Engineer: The target is a TIGR04255 family protein from Actinomycetes, and the site is an exposed beta-strand edge with the sheet beside it.

The target sequence is: MHLYGQDTMTIDPHTLHPAEDVPLGNLPPADPTLLGDAPLEVAVIEIRYTSSSSEISPETAAAFRDELVEDTGVDYPNIQPAVQQQMRIDFGANGVSQVAAESQGWQIASADGTLITLMPDILIMQINRYERWSTSVKPPLTVIVESLARLVKPSLVHRVGLRYVDRFHDSGFDSAAAWHGRIHDTLLGPVLNPDFGAGVQAAQQQVEIRIDDHHGALLRHGPVRDDSGKCVQYLLDTDVFRHSSFTFDPGQVVMSAERLNRTALSIFQSSVTDTYLKKLRAGGEG

The starting 65-residue minibinder is: MKYSVYIRRITTNLDDPPLSSSSLPLDTPKPEILTMEEIREIVLDYLEANAPEGTTVDVEVRPED

Here is the predicted structure of the unmutated complex.
Amino acid sequence: MHLYGQDTMTIDPHTLHPAEDVPLGNLPPADPTLLGDAPLEVAVIEIRYTSSSSEISPETAAAFRDELVEDTGVDYPNIQPAVQQQMRIDFGANGVSQVAAESQGWQIASADGTLITLMPDILIMQINRYERWSTSVKPPLTVIVESLARLVKPSLVHRVGLRYVDRFHDSGFDSAAAWHGRIHDTLLGPVLNPDFGAGVQAAQQQVEIRIDDHHGALLRHGPVRDDSGKCVQYLLDTDVFRHSSFTFDPGQVVMSAERLNRTALSIFQSSVTDTYLKKLRAGGEG
Amino acid sequence: MKYSVYIRRITTNLDDPPLSSSSLPLDTPKPEILTMEEIREIVLDYLEANAPEGTTVDVEVRPED
């Protein structure tokens, strides 16, 4: 399974647009060479937009699913109603207050592991079988945002987000410090302390990154134990997003997502050592 | 310290009761001694542990303003 970016061995002409090929801000260009031993657990694309309704009708959901099937050739046999509950709880000088809202939408699942959540104000595309951006993400995303424009007719986009959850595994690793030489020293931090680092039991971090005036990232990372409790894995959760508003346009949404992808790849390659990146590209045989 | 907790819960289990702030584990420990990531994890762990099949949860914690 390939993780990020484009397959450089098979260049897709639709991915050669210059603006989409560079990361945002001052982040370094990333090498799009596919990983033979990709640590990707899941990829999620999120589009938040303005809606005039609290619900998506069954007829709209069925039409949306039918357009996906027709335009992608992928079967979406599972369609279920879903409820979104949103709550904001404020903790301040006046005690606790809350605001809550509900909306009705749908979950639409493909046989190949794509889950689409369609709500009046948000679309979420979760990809569990990711191979490469140019085939696993961009074509179905393009269909999805075009169908969204036709059937839901959002007026304003508030956020486009791309989140990659990577879980690094090595069956011989039983401590956080074992990740030295694999995960970049700047992420490991206290784990590398020569006096107490071997004793670090937990080191979860959230790093907020300003990329430019319209884009940011949240990098959540740290060592985690596997289900057996015997191995220590490393979790890297990279959420890159555009947080400025723009008029809904399918081409601009897809272009934003492509720029977020190049940015996420740049952050990923800055989060691991060069030696480990080469090992991941070689497919773990080493 | 002033902060907000944002919860988005999407469920296909339509018989579930709505979210209520009174059921959340935010009374203890006290928020002013925890990091925002610790608060997020406490709320997320609670909601995931009590989530029925077909439910997903996302939690964000941000400083006020």
């Amino acid at each position: 399974m390939h993780l990020y970016g484009q397959d450089t061995m098979t260049i897709d002409p639709h991915t050669l647009h210059p603006a989409e090929d560079v990361p945002l801000g001052n982040l370094p260009p990333a090498d799009p060479t596919l990983l033979g031993d990709a640590p990707l657990e899941v990829a999620v694309i999120e589009i938040r937009y303005t809606s005039s309704s609290s619900e998506i009708s069954p007829e709209t959901a069925a039409a949306f699913r039918d357009e996906l099937v027709e335009d992608t050739g992928v079967d979406y046999p599972n369609i279920q109603p879903a409820v979104q509950q949103q709550m904001r709880i404020d903790f301040g000088a006046n005690g606790v207050s809350q605001v809550a809202a509900e909306s009705q939408g749908w979950q639409i699942a493909s046989a190949d592991g794509t889950l689409i959540t369609l709500m009046p104000d948000i679309l979420i595309m979760q990809i569990n079988r990711y191979e490469r951006w140019s085939t696993s993400v961009k074509p179905p995303l393009t269909v999805i945002v075009e169908s969204l424009a036709r059937l839901v007719k959002p007026s304003l986009v508030h956020r486009v987000g791309l989140r990659y959850v990577d879980r690094f595994h090595d069956s011989g690793f039983d401590s956080a410090a074992a990740w030295h030489g694999r995960i970049h020293d700047t992420l490991l931090g206290p784990v590398l302390n020569p006096d107490f680092g071997a004793g670090v039991q937990a080191a979860q971090q959230q790093v907020e990154i300003r990329i430019d005036d319209h884009h940011g990232a949240l990098l959540r990372h740290g060592p985690v134990r596997d289900d057996s409790g015997k191995c220590v894995q490393y979790l890297l959760d990279t959420d890159v997003f555009r947080h400025s508003s723009f008029t809904f346009d399918p081409g601009q949404v897809v272009m934003s997502a492509e720029r977020l992808n190049r940015t996420a790849l740049s952050i990923f390659q800055s989060s691991v050592t060069d030696t480990y990146l080469k090992k991941l590209r070689a497919g773990g045989e080493g | 310290m002033k902060y907000s907790v944002y919860i988005r819960r999407i469920t296909t289990n339509l018989d579930d009761p709505p979210l209520s702030s009174s059921s959340l584990p935010l009374d203890t420990p006290k928020p002013e001694i925890l990091t925002m990531e610790e608060i997020r994890e406490i709320v997320l762990d609670y909601l995931e542990a009590n989530a029925p099949e077909g439910t997903t949860v996302d939690v964000e914690v941000r400083p006020e303003d």

How do they meet?

Analyst: The binder's first strand pairs with that edge through backbone hydrogen bonds from Y3, V5, I7, R9 and T11 to target F91, I89, M87, Q85 and V83. All structures and binding changes here are computed predictions, not observations.

Engineer: With the starting design as parent, is binding gained or reduced with Y3F/R8P?

Analyst: Greatly reduced, in the prediction. In the parent, binder Y3 rests on target F91, and R8 hydrogen-bonds to target Q84. The mutant has no reliable placement. Proline lacks an amide hydrogen and probably distorts the pairing strand, though its effect isn't separated from Y3F.

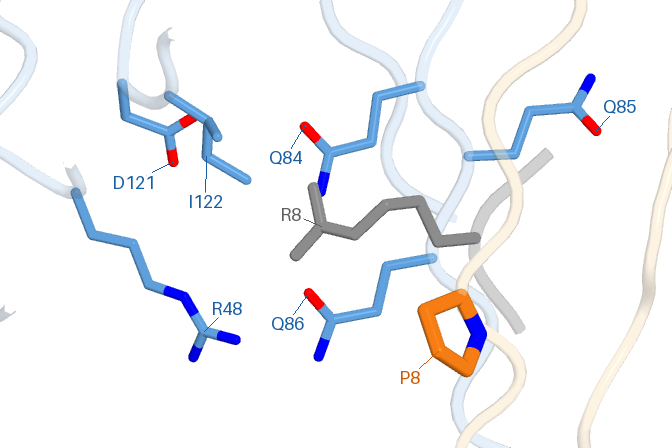
R8P is shown near target R48, Q84, Q86 and I122, with the old side chain gray, the new one orange and target residues blue. Throughout, dashed lines are the polar contacts of just the one model drawn; a bond that most other predictions lack is treated as absent in the text.

Engineer: True or false: K2Y/T56I would cost the binder some binding.

Analyst: False; it gains predicted binding and becomes the parent. Binder K2 only grazes target F91, G92 and A93, whereas tyrosine lies against them. On the binder's second strand, T56 has no lasting contact, but isoleucine reaches target T117 and I124. Either substitution may help by burying more surface.

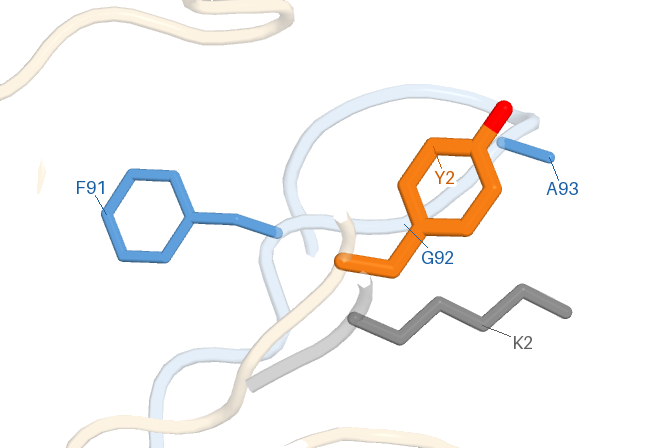
K2Y is shown beside target F91, G92 and A93.

Engineer: Would R8Q/I10L bind better or worse than the parent?

Analyst: Worse, as modelled. Binder Q8 keeps the hydrogen bond to target Q84 but loses arginine's packing and its salt bridge to target D121. Binder L10 touches target Q84, T117 and M119, as isoleucine does. The lost contacts could be responsible, or leucine's different branching and lower strand preference.

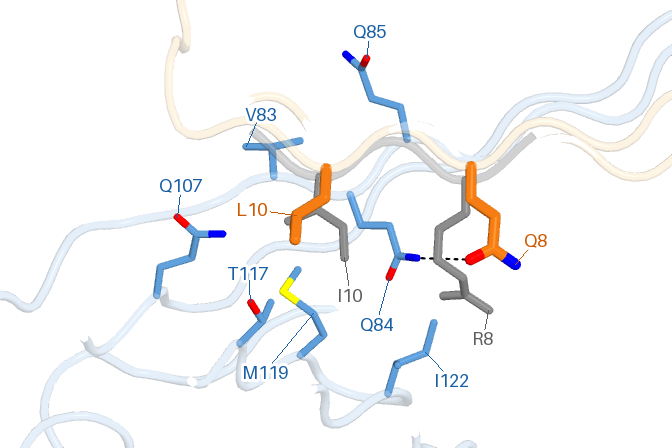
I10L and R8Q are shown with target Q84, T117, M119 and I122.

Engineer: Does I7F/R9L/L19Q/E37V make this a better binder?

Analyst: No, a worse one is predicted. Binder F7 adds packing on target M87 and I89, but L9 loses a side-chain hydrogen bond to target Q85, and V37 a salt bridge to target R220. Binder Q19 gives up leucine's contacts with target Q85 and M87, and nearby S21 also lets go, suggesting a loosened loop.

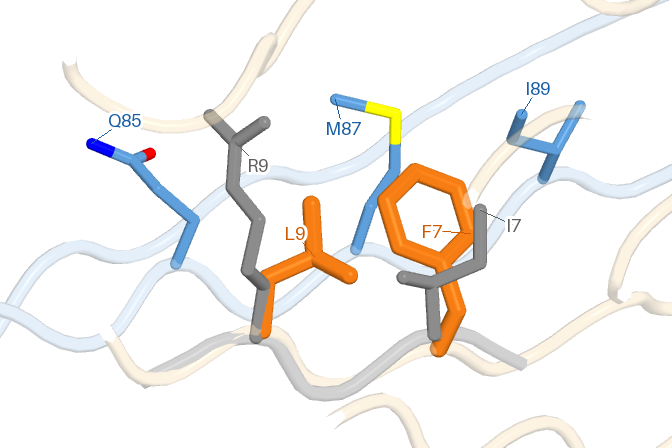
I7F and R9L are shown against target Q85, M87 and I89.

Engineer: What's the verdict on R8A/I56V/D58K/E64V?

Analyst: Neutral. Computed binding is about the same. Binder positions 8 and 58 lose salt bridges to target D121 and R48, and position 56 loses its packing. New contacts, including binder V57 with target R48 and I122, may compensate. Arginine at binder position 8 therefore looks replaceable, at least in this combination.

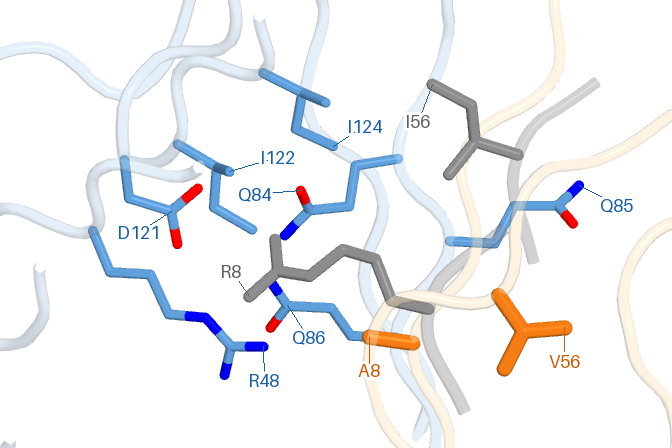
R8A and I56V are shown with target R48, Q84, D121, I122 and I124.

Engineer: I'm tempted to drop Y6F/E64R. Would that mean missing a better binder?

Analyst: No, it's expected to bind about the same. Either ring at binder position 6 leans on target R88, so the hydroxyl seems dispensable. E64R turns a like-charge pairing with target D90 into a salt bridge, but puts positive charge near target R88. Those effects may cancel.

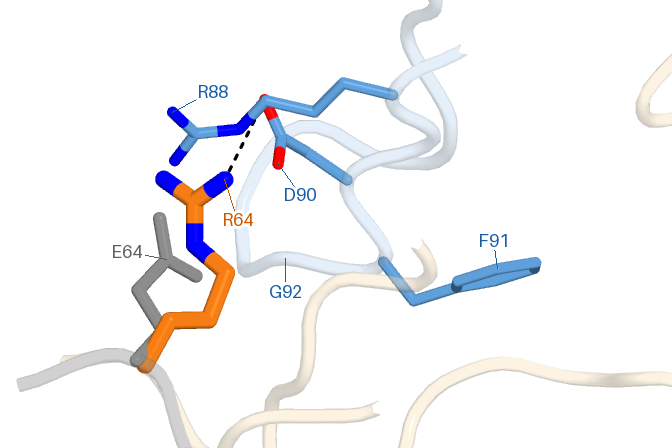
E64R is shown near target R88 and D90.

Engineer: Is binding gained or reduced with V5I/G54Y/E64S?

Analyst: Neither; the prediction is essentially unchanged. Binder I5 keeps valine's contacts with target I89 and F91, Y54 adds packing on target L115, and S64 removes the negative charge near target D90. The contacts don't explain why this brings no gain. The parent still carries only K2Y/T56I.

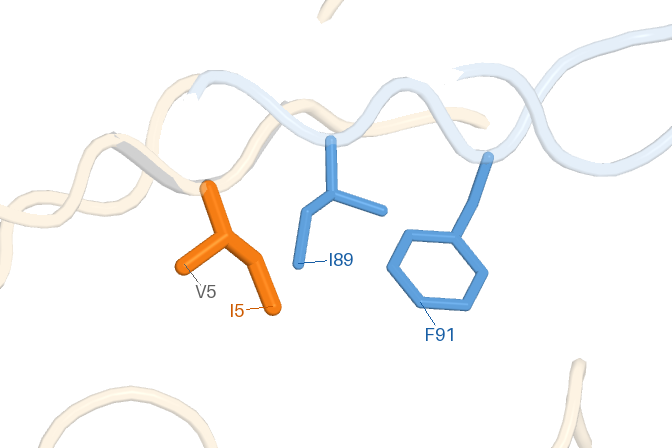
V5I is shown beside target I89 and F91.

Engineer: True or false: S21A/T28V/P31V would cost some binding.

Analyst: False; modelled binding improves, and all three carry forward. Binder A21 loses serine's side-chain hydrogen bond to target Q98 but keeps the backbone one. In the binder's first helix, T28 and P31 make little contact, whereas both valines meet target F91, and V28 also reaches target G95. Covering that aromatic ring with nonpolar groups is a plausible reason, though no substitution is isolated.

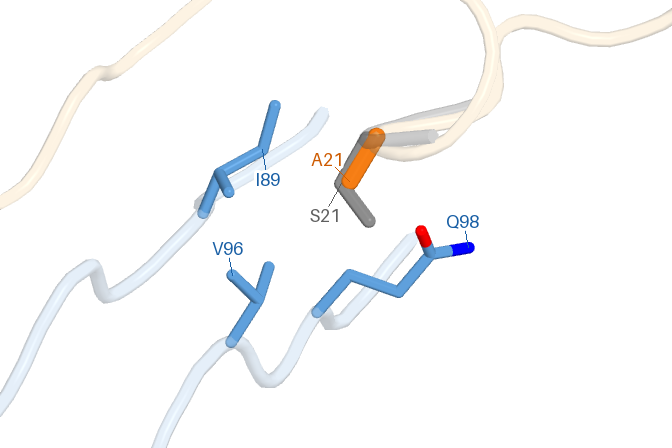
S21A is shown with target I89, V96 and Q98.

Engineer: Would Y6V/I10K bind better or worse than this parent?

Analyst: Far worse, by prediction, and the binder shifts position. Its residue 6 moves from target R88 to Q84 and Q86, while its residue 10 leaves target Q84, T117 and M119 for Q80 and Q107. The strand appears to slip out of register, perhaps because charged lysine suits isoleucine's patch poorly.

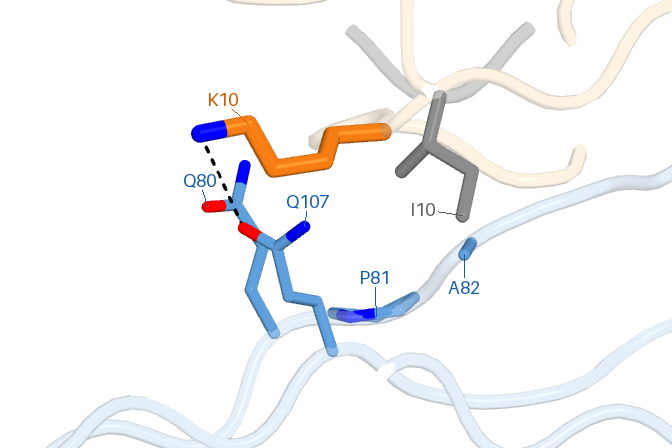
I10K is shown near target Q80, P81, A82 and Q107, with the old binder laid onto the new pose.

Engineer: Does T11V/T12Q/R40W make this a better binder?

Analyst: No, the prediction is much worse, with no trustworthy bound structure. In the parent, binder T11 pairs with target V83, T12 touches target Q80 and Q107, and R40 lies against target R220. Removing that like-charge pairing sounds helpful, but the larger side chains may not fit. The cause remains unresolved.

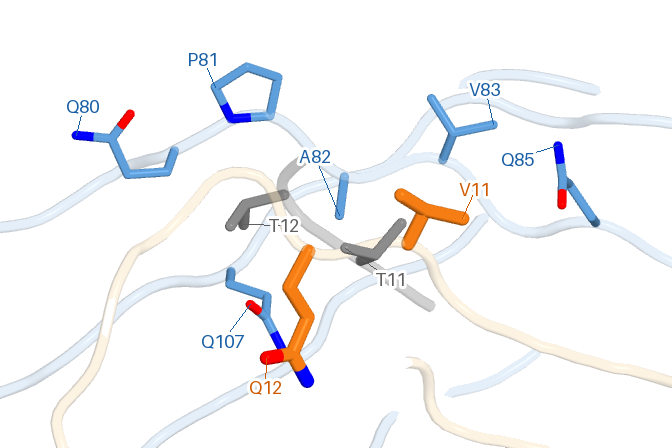
T12Q and T11V are shown with target Q80, V83 and Q107.

Engineer: What's the verdict on L14T/L24V/E37L?

Analyst: Neutral, with similar predicted binding. Binder T14 gives up most of leucine's contact with target P81, A82 and V83, while V24 sits more closely on target I89, possibly offsetting that. Binder position 37 only brushes the target either way.

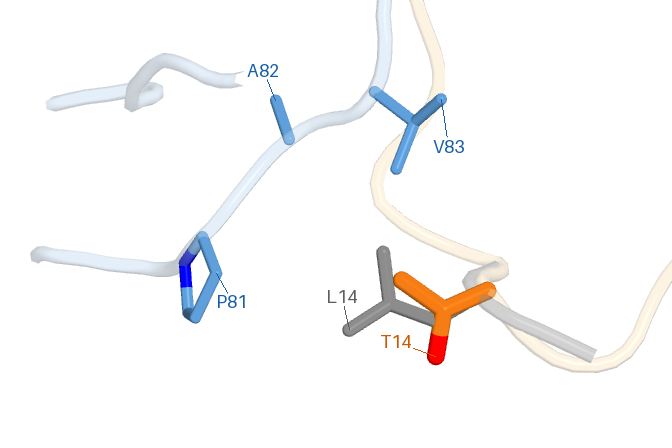
L14T is shown beside target P81, A82 and V83.

Engineer: If I drop T12S/S20D, am I missing a better binder?

Analyst: No, its computed binding is about level. Binder S12 trades threonine's packing for hydrogen bonds to target Q107 and the P81 backbone. Binder D20 gains one to target Q98, while R9 loses one to target Q85. Exposed hydrogen bonds compete with water, which may limit their value.

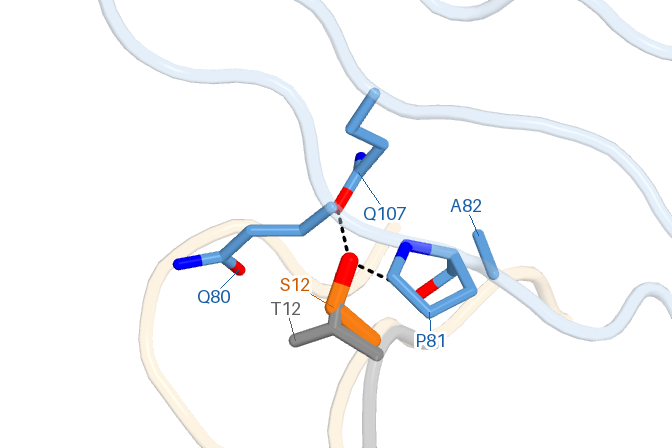
T12S is shown with target Q80, P81, A82 and Q107.

Engineer: Is binding gained or reduced with Y3E/I10V/L19Q?

Analyst: Sharply reduced in the model, which yields no dependable pose. In the parent, binder Y3 pairs with target F91, I10 covers target Q84, T117 and M119, and L19 rests on target Q85 and M87. Adding charge, trimming a side chain and introducing polarity may weaken several supports at once.

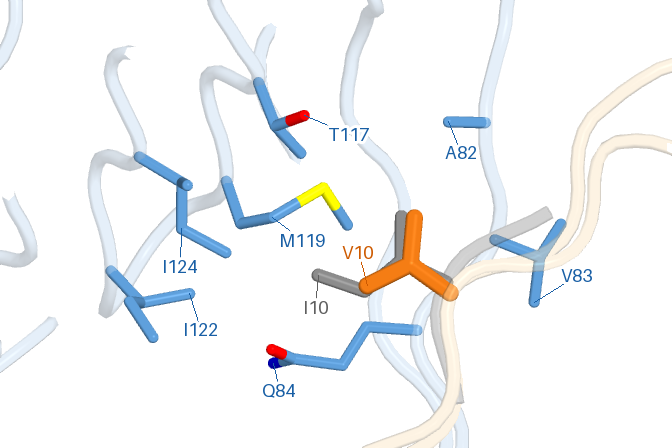
I10V is shown with target Q84, T117 and M119.

Engineer: True or false: Y6F/R9M/D16F/M36R would cost some binding.

Analyst: False; predicted binding rises, and all four are kept. Binder R36 forms a salt bridge with target E208, where methionine has no stable contact. Binder M9 keeps the backbone pairing with target Q85 but loses the side-chain bond, and the backbones of binder P17 and L19 now bond to that glutamine. Binder F16 only skims it, and F6 stays on target R88. The salt bridge and loop bonds are plausible contributors, but the credit can't be divided.

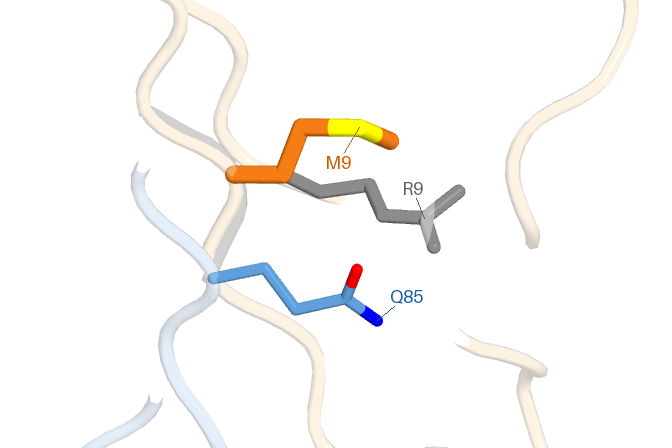
R9M is shown beside target Q85.

Engineer: Which design is best overall?

Analyst: That mutant, carrying K2Y/Y6F/R9M/D16F/S21A/T28V/P31V/M36R/T56I. It is predicted to bind far better than the start, with a confidently modelled interface.

Its sequence is: MYYSVFIRMITTNLDFPPLSASSLPLDVPKVEILTREEIREIVLDYLEANAPEGTIVDVEVRPED

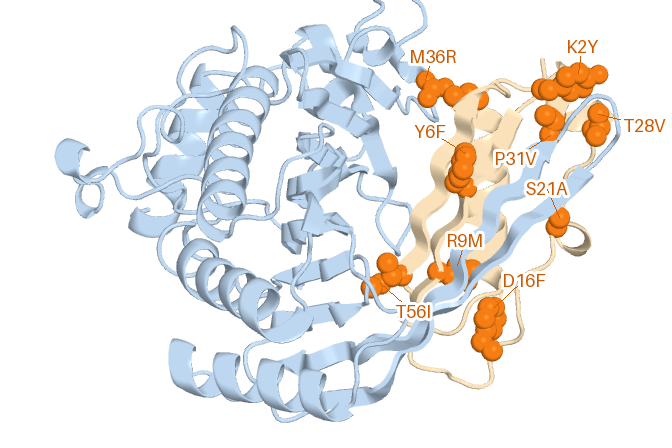
The final complex is shown with the target pale blue, the binder pale orange and side chains that differ from the start as orange spheres.

Engineer: What does this target want from a binder?

Analyst: The predictions favor an intact strand pairing through binder positions 3, 5, 7, 9 and 11, with nonpolar packing around it. They favor surrounding target F91 with an aromatic at binder position 2 and valines at 28 and 31. Isoleucines at binder positions 10 and 56 cover the sheet around target T117, leucine at 19 rests on target M87, and arginine at 36 pairs with target E208.

They disfavor proline in the pairing strand, and every mutant that replaces binder I10 or carries L19Q fares worse. Changing the charge at binder position 64 or adding hydrogen bonds at 12 and 20 brings no clear gain. Because the substitutions all come in groups, each single-position preference remains an inference.